Q: How can a nanobody grip a helical surface where greasy side chains sit right beside polar ones? The target is an antitoxin Xre/MbcA/ParS-like toxin-binding domain-containing protein from Terriglobia.

Target sequence: MATTPSNREFETIPPGRFITLSVRAGEVFANHQKALGWLQTPNPSLSGRTPLEATATEEGFQEADEVLTRIEFGVLG

Starting nanobody: QVQLVESGGGLVQPGRSLRLSCAASGYTLGILLMAWYRQAPGKQRELVASIFIGGSTDYADSVKGRFTISRDNGKNTVYLQMNSLKPEDTAVYYCNVNDTNYWGQGTQVTVSS

Backbone model:
């Protein structure tokens, strides 16, 4: 075996964090394709995790939610 | 393996209604965006309607007020209720999930006297 399987923290993710972040992304970007793209793209601010992967933990969710807040209120924030 | 199965198309008279269904399977990444596209002969495929996780919807101007997209997250199924059908709605209708390049066979809708 040349590789070890990835960590599967997502196996028990409560749907609440996943859904909450996704709905917020849709509202912030006001464009379904942009929100989808952000949610599924590895993000340096999340240590290379996608925002969806970050929702596996409360800390990761809060980090991803803060990134959305900065996007929403960018120059104000 | 990802699969998309469209159904519910047919031949109907103008002014009538049809309801399309699309069952999605094989997705492991979560279904965030479900959409209906259509392609008439000689034209490019165009977006008709989309529905995002949480229920937010978007529609092409040509179908606003006549078509309604909905989803059943428990079955990974998206629907398109098409009312007041017009001949210009004639096309093959395709569903799409998460804006991928994967497409099923589609379902033919023909609106003609």
């Amino acid at each position: 075996m040349a590789t070890t399987p990835s960590n599967r923290e997502f196996e028990t993710i409560p749907p609440g964090r996943f859904i909450t972040l996704s709905v917020r992304a849709g509202e912030v970007f006001a464009n379904h394709q942009k929100a989808l793209g952000w949610l599924q793209t590895p993000n340096p601010s999340l240590s290379g995790r996608t925002p969806l992967e970050a929702t596996a933990t409360e800390e990761g969710f809060q980090e991803a939610d803060e990134v959305l807040t900065r996007i929403e209120f960018g120059v104000l924030g | 393996q990802v699969q998309l199965v469209e159904s519910g198309g047919g031949l109907v008279q103008p002014g009538r209604s049809l309801r399309l269904s699309c069952a999605a399977s094989g997705y492991t990444l979560g279904i965030l965006l479900m959409a209906w596209y259509r392609q008439a002969p000689g034209k490019q495929r165009e977006l008709v309607a989309s529905i995002f996780i949480g229920g937010s919807t978007d529609y092409a101007d040509s179908v606003k007020g006549r078509f309604t997209i909905s989803r059943d997250n428990g079955k990974n199924t998206v629907y398109l209720q098409m009312n007041s059908l017009k001949p210009e709605d004639t096309a093959v209708y395709y569903c799409n999930v998460n804006d991928t390049n994967y497409w099923g066979q589609g379902t033919q809708v023909t609106v003609s006297s």

A: It has to cover the target's hydrophobic F18, L36 and L39 while accommodating its polar S22, H32 and Q33. A model predicts all the structures and outcomes here, and none is measured. Numbering is sequential along each chain, not by an antibody scheme.

Q: Each round makes substitutions in the nanobody and compares the result with the parent sequence, the best design so far. Does F52Y/I53F/T57H gain or lose affinity?

A: It is predicted to lose a great deal. In the parent's CDR2, F52 lies against the target's G26, H32, A35, L36 and L39, I53 meets S22, and T57 grazes H32. The variant has no reliable placement, and the blame cannot be divided among its substitutions.

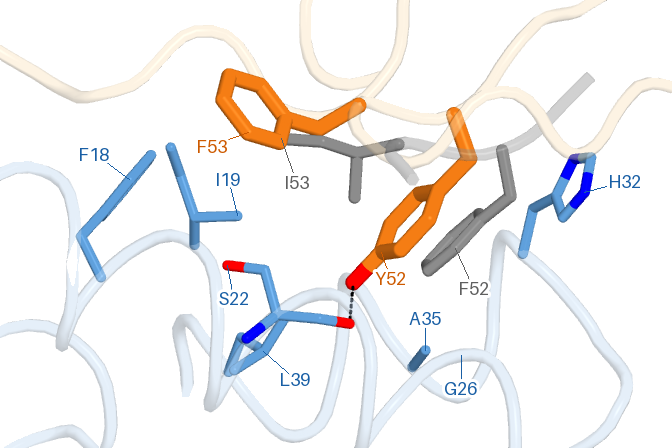
F52Y and I53F near target F18, S22, H32 and L39, with old side chains gray, new ones orange and target residues blue. The close-ups each come from a single predicted structure, whose polar contacts are dashed; a bond that most other predictions lack is treated as absent in the text.

Q: Is F52L likely to be harmful to binding?

A: Yes, likely harmful. Leucine keeps the hydrophobic character, yet the model no longer settles on a binding mode. A smaller, branched side chain probably cannot cover the stretch from target G26 to L39 as a flat ring does.

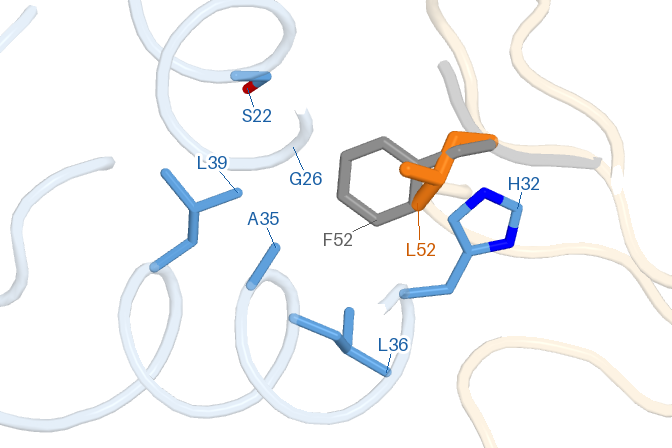
F52L laid onto the parent's pose, with target G26, H32, A35, L36 and L39.

Q: Gain, loss or no change from L32I/I51L/F52V?

A: A large predicted loss, with no trustworthy pose. The nanobody's L32, in CDR1, normally contacts target F18, L36 and L39, while its I51 only skims H32. Removing the ring at 52 is a plausible cause, given F52L, but the other substitutions may contribute.

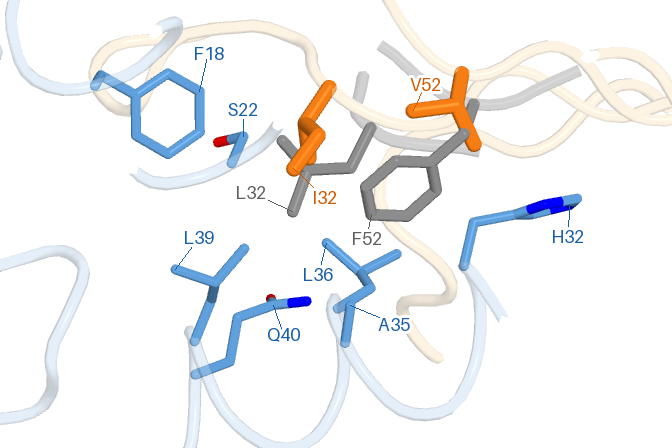
L32I and F52V beside target F18, H32, L36 and L39.

Q: Does L32G gain or lose affinity against the parent sequence?

A: It loses heavily in the prediction. Glycine removes the side chain that bridges target F18, L36 and L39, and the complex becomes uncertain. This suggests that the leucine is a hydrophobic anchor.

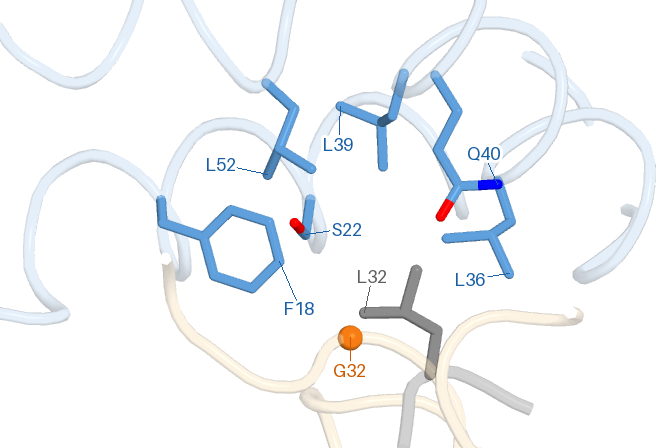
L32G facing target F18, L36 and L39.

Q: Is F52W likely to be harmful?

A: No, likely beneficial. Tryptophan keeps phenylalanine's contacts with target G26, H32, A35, L36 and L39, extends to S22 and hydrogen-bonds to that residue's backbone. The indole offers a broader face and an NH donor, which probably suit a patch where the small G26 and A35 leave room. This variant becomes the parent sequence.

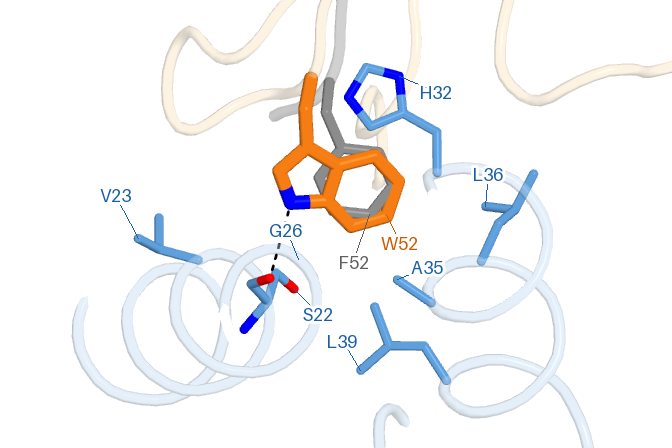
F52W among target S22, G26, H32, A35, L36 and L39.

Q: Gain, loss or no change from W52Y/S56G/D58E?

A: A predicted loss. Tyrosine still bonds to the target's S22 backbone and touches G26 and H32, but gives up A35, L36 and L39. Glycine drops the hydrogen bond from S56 to target H32, and E58 loses the faint contact D58 had there. Elsewhere, the nanobody's L33 and S50 also let go of H32, while its L32 picks up L39 and its I53 picks up F18. The backbone bond evidently cannot secure the interface by itself, though no single substitution is isolated.

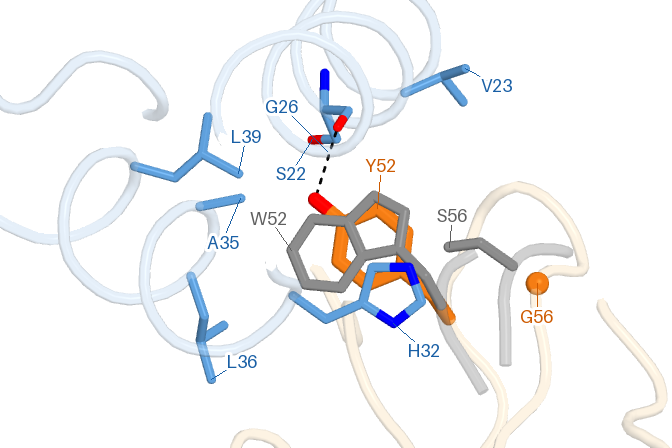
W52Y and S56G near target S22, G26, H32 and L36.

Q: Does G30L/L33H/N98L gain or lose affinity?

A: It is expected to lose a lot. In the parent, G30 brushes target F18, L33 rests against H32, and N98 in CDR3 leans on L36. All three loop positions change together and no dependable pose emerges, so the cause stays open.

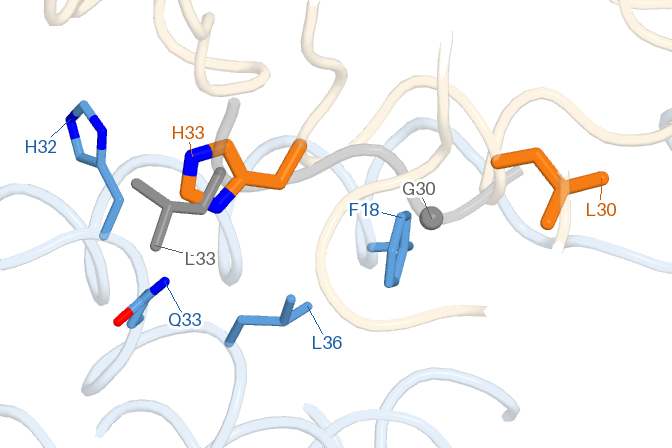
L33H and G30L with target F18, H32, Q33 and L36.

Q: Is W52F/G54T/N98L likely to be harmful?

A: Yes, likely very harmful. It removes the indole that bonds to target S22, enlarges a glycine lying close to V23, and again replaces the asparagine against L36. The model cannot place it with confidence. Both variants containing N98L fare badly, but each has other substitutions that could be responsible.

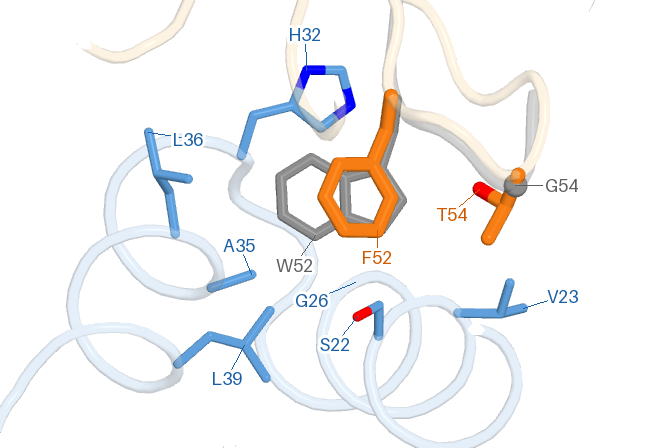
W52F and G54T laid onto the parent's pose, with target S22, V23, G26 and H32.

Q: Gain, loss or no change from G30P?

A: A predicted gain. Where glycine hardly reaches target F18, proline nestles against P14, F18 and I19. The pose shifts, and the nanobody's L32 gains contact with L39. Proline adds a compact nonpolar surface and may also stiffen CDR1. G30P joins F52W in the parent sequence.

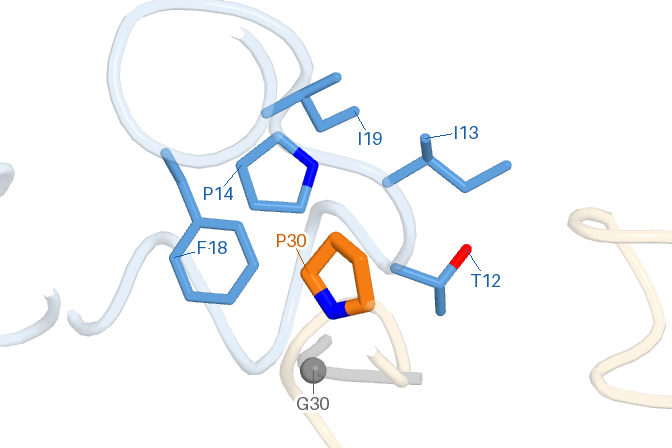
G30P beside target P14, F18 and I19.

Q: Does S50R gain or lose affinity?

A: It loses substantially in the model. The serine in CDR2 hydrogen-bonds to target H32, whereas arginine only brushes H32 and Q33. A long, positively charged side chain seems a poor partner for the histidine here.

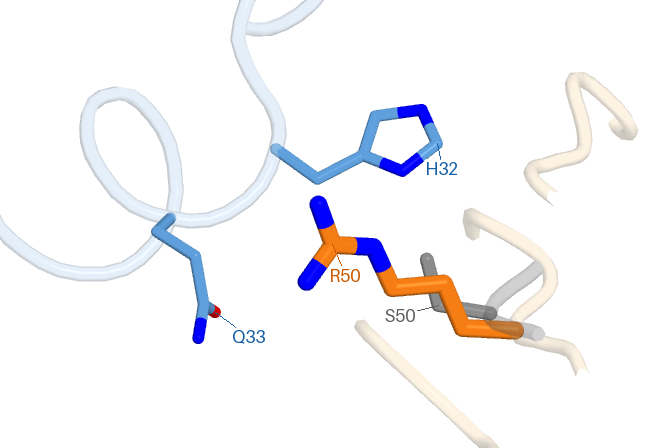
S50R near target H32 and Q33.

Q: Is S56L likely to be harmful?

A: No, likely neutral. Leucine gives up the serine's hydrogen bond to target H32 and, in a shifted pose, lightly touches G26, E27 and H32. That bond appears dispensable in this setting. With no advantage predicted, the parent sequence keeps S56.

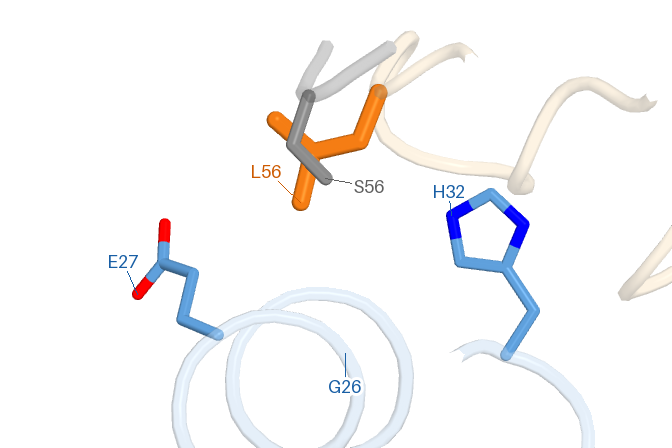
S56L near target G26, E27 and H32.

Q: Gain, loss or no change from S50E/D99T/N101D?

A: A computed gain, with a shift in pose. E50 keeps a hydrogen bond to target H32 and also lies against it. In CDR3, D99 only skims target Q33 and L36, but T99 both contacts Q33 and hydrogen-bonds to it. Position 101 has no lasting contact before or after. Better pairing with the polar H32 and Q33 is a reasonable explanation, though no substitution can take the credit alone. All three enter the parent sequence.

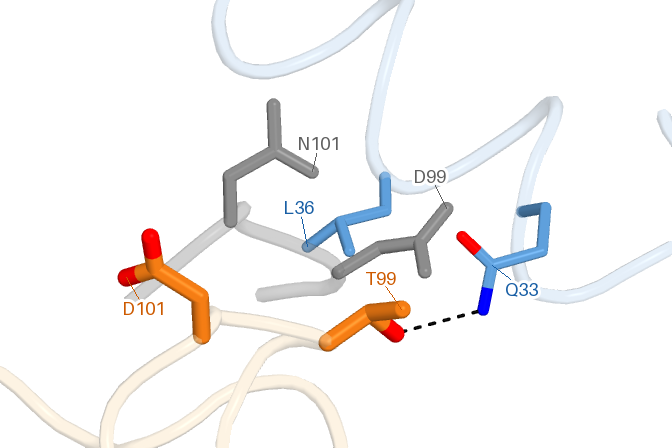
D99T and N101D, shown with target Q33 and L36.

Q: Does L29G gain or lose affinity?

A: Neither; predicted affinity is conserved. The leucine in CDR1 touches target F18, and glycine makes no persistent contact. The nanobody's P30 and L32 also cover F18, which may make this contact redundant. The parent sequence retains L29.

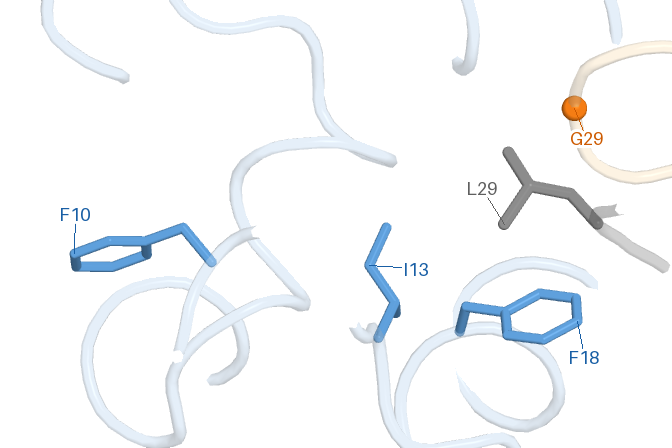
L29G near target F10, I13 and F18.

Q: Is W52F on its own likely to be harmful?

A: Yes, likely very harmful. Phenylalanine holds on to target H32 but loses the S22 backbone bond and the contacts with S22, G26, A35, L36 and L39. The nanobody's L33 gains a contact with L36, which does not compensate. Phenylalanine covers more in the starting design, so the present pose may depend on the larger indole.

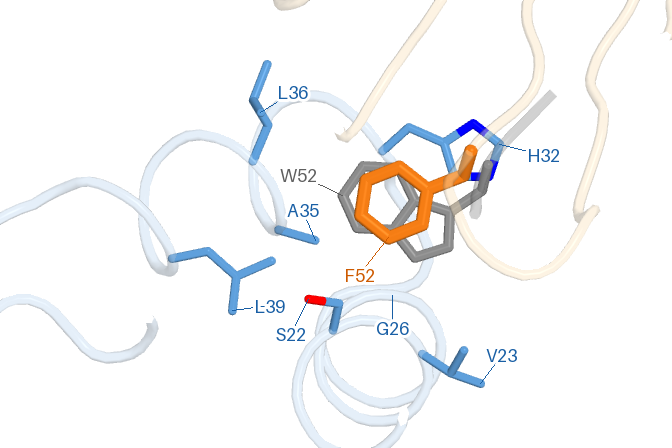
W52F among target S22, G26, H32, A35, L36 and L39.

Q: Gain, loss or no change from S56I?

A: A large predicted loss. Isoleucine drops the hydrogen bond to target H32 and only grazes E27 and H32. Leucine loses the same bond at no evident cost, so the contacts do not explain the difference. Branching next to the backbone may matter, as may the different parent, which now carries E50.

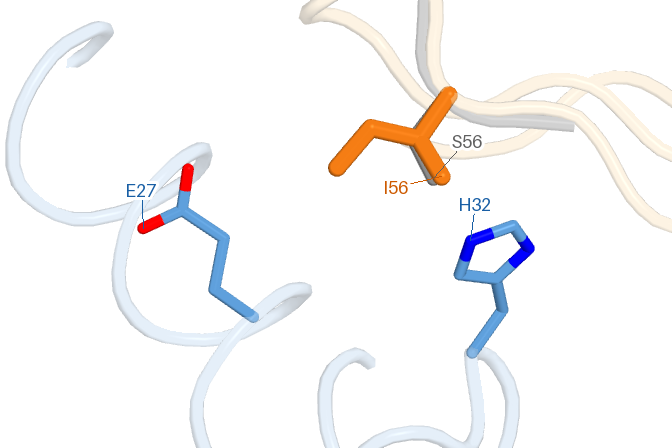
S56I with target E27 and H32, the old binder laid onto the new pose.

Q: Does P30Y gain or lose affinity?

A: It is predicted to lose affinity. In this parent, proline rests against target F18, and tyrosine does the same. Since the partner is unchanged, proline's advantage may lie in its compact shape or its restraint of the loop.

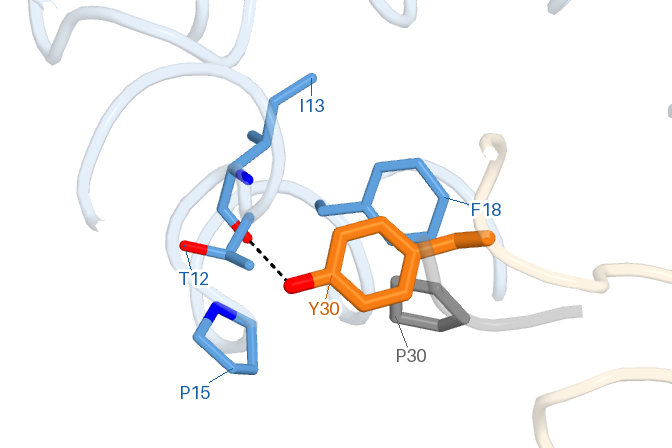
P30Y near target I13, P15 and F18.

Q: Is N98G likely to be harmful?

A: Yes, likely harmful. Asparagine leans on target L36, which glycine scarcely reaches. The neighboring T99 also loses its hydrogen bond and its contact with target Q33. N98 therefore seems both to cover L36 and to hold CDR3 in position.

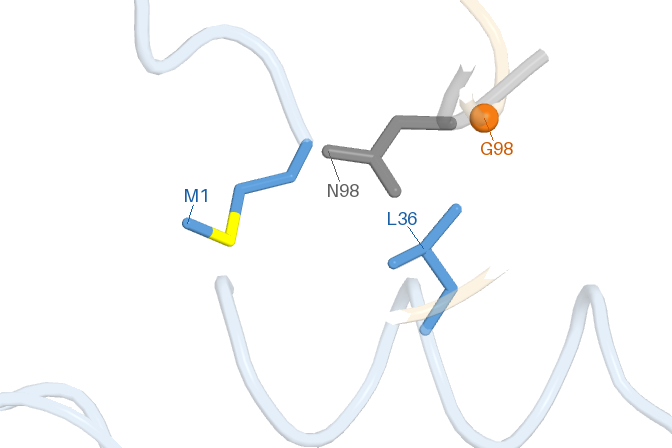
N98G with target M1 and L36.

Q: Which design comes out best overall?

A: The one carrying G30P/S50E/F52W/D99T/N101D. It is predicted to bind far better than the starting nanobody, and its interface is modelled with confidence.

Final nanobody: QVQLVESGGGLVQPGRSLRLSCAASGYTLPILLMAWYRQAPGKQRELVAEIWIGGSTDYADSVKGRFTISRDNGKNTVYLQMNSLKPEDTAVYYCNVNTTDYWGQGTQVTVSS

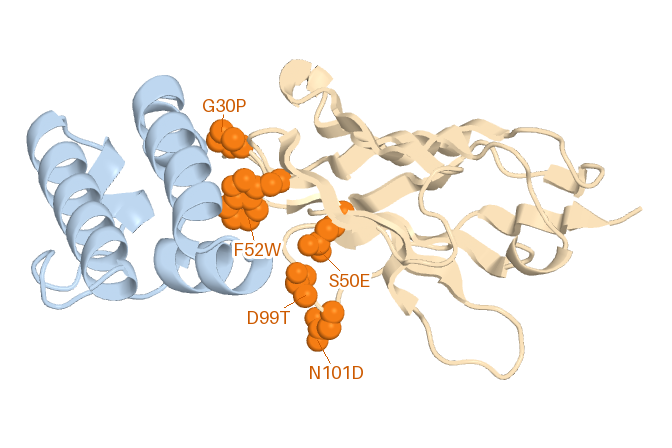
The whole final complex, with the target pale blue, the binder pale orange and side chains that differ from the start as orange spheres.

Q: What does this target want from a binder?

A: The predictions favor a hydrophobic center with polar partners beside it. Nanobody position 52 does best with tryptophan, which spans the target's surface from S22 to L39 and bonds to the S22 backbone. Leucine at 32 bridges target F18, L36 and L39, and proline at 30 suits F18 better than glycine or tyrosine does.

On the polar side, they favor a hydrogen-bonding partner for target H32 at position 50, and asparagine at 98 against L36, next to a threonine at 99 that bonds to Q33. The support for E50 and T99 is joint, and shared with D101. The nanobody's L33 and I53 touch target H32 and S22 respectively, but neither is tested alone.

The predictions argue against smaller side chains at 52, glycine at 32 or 98, arginine at 50 and isoleucine at 56. There appears to be more freedom at 29, and position 56 tolerates leucine in the one parent where it is tried.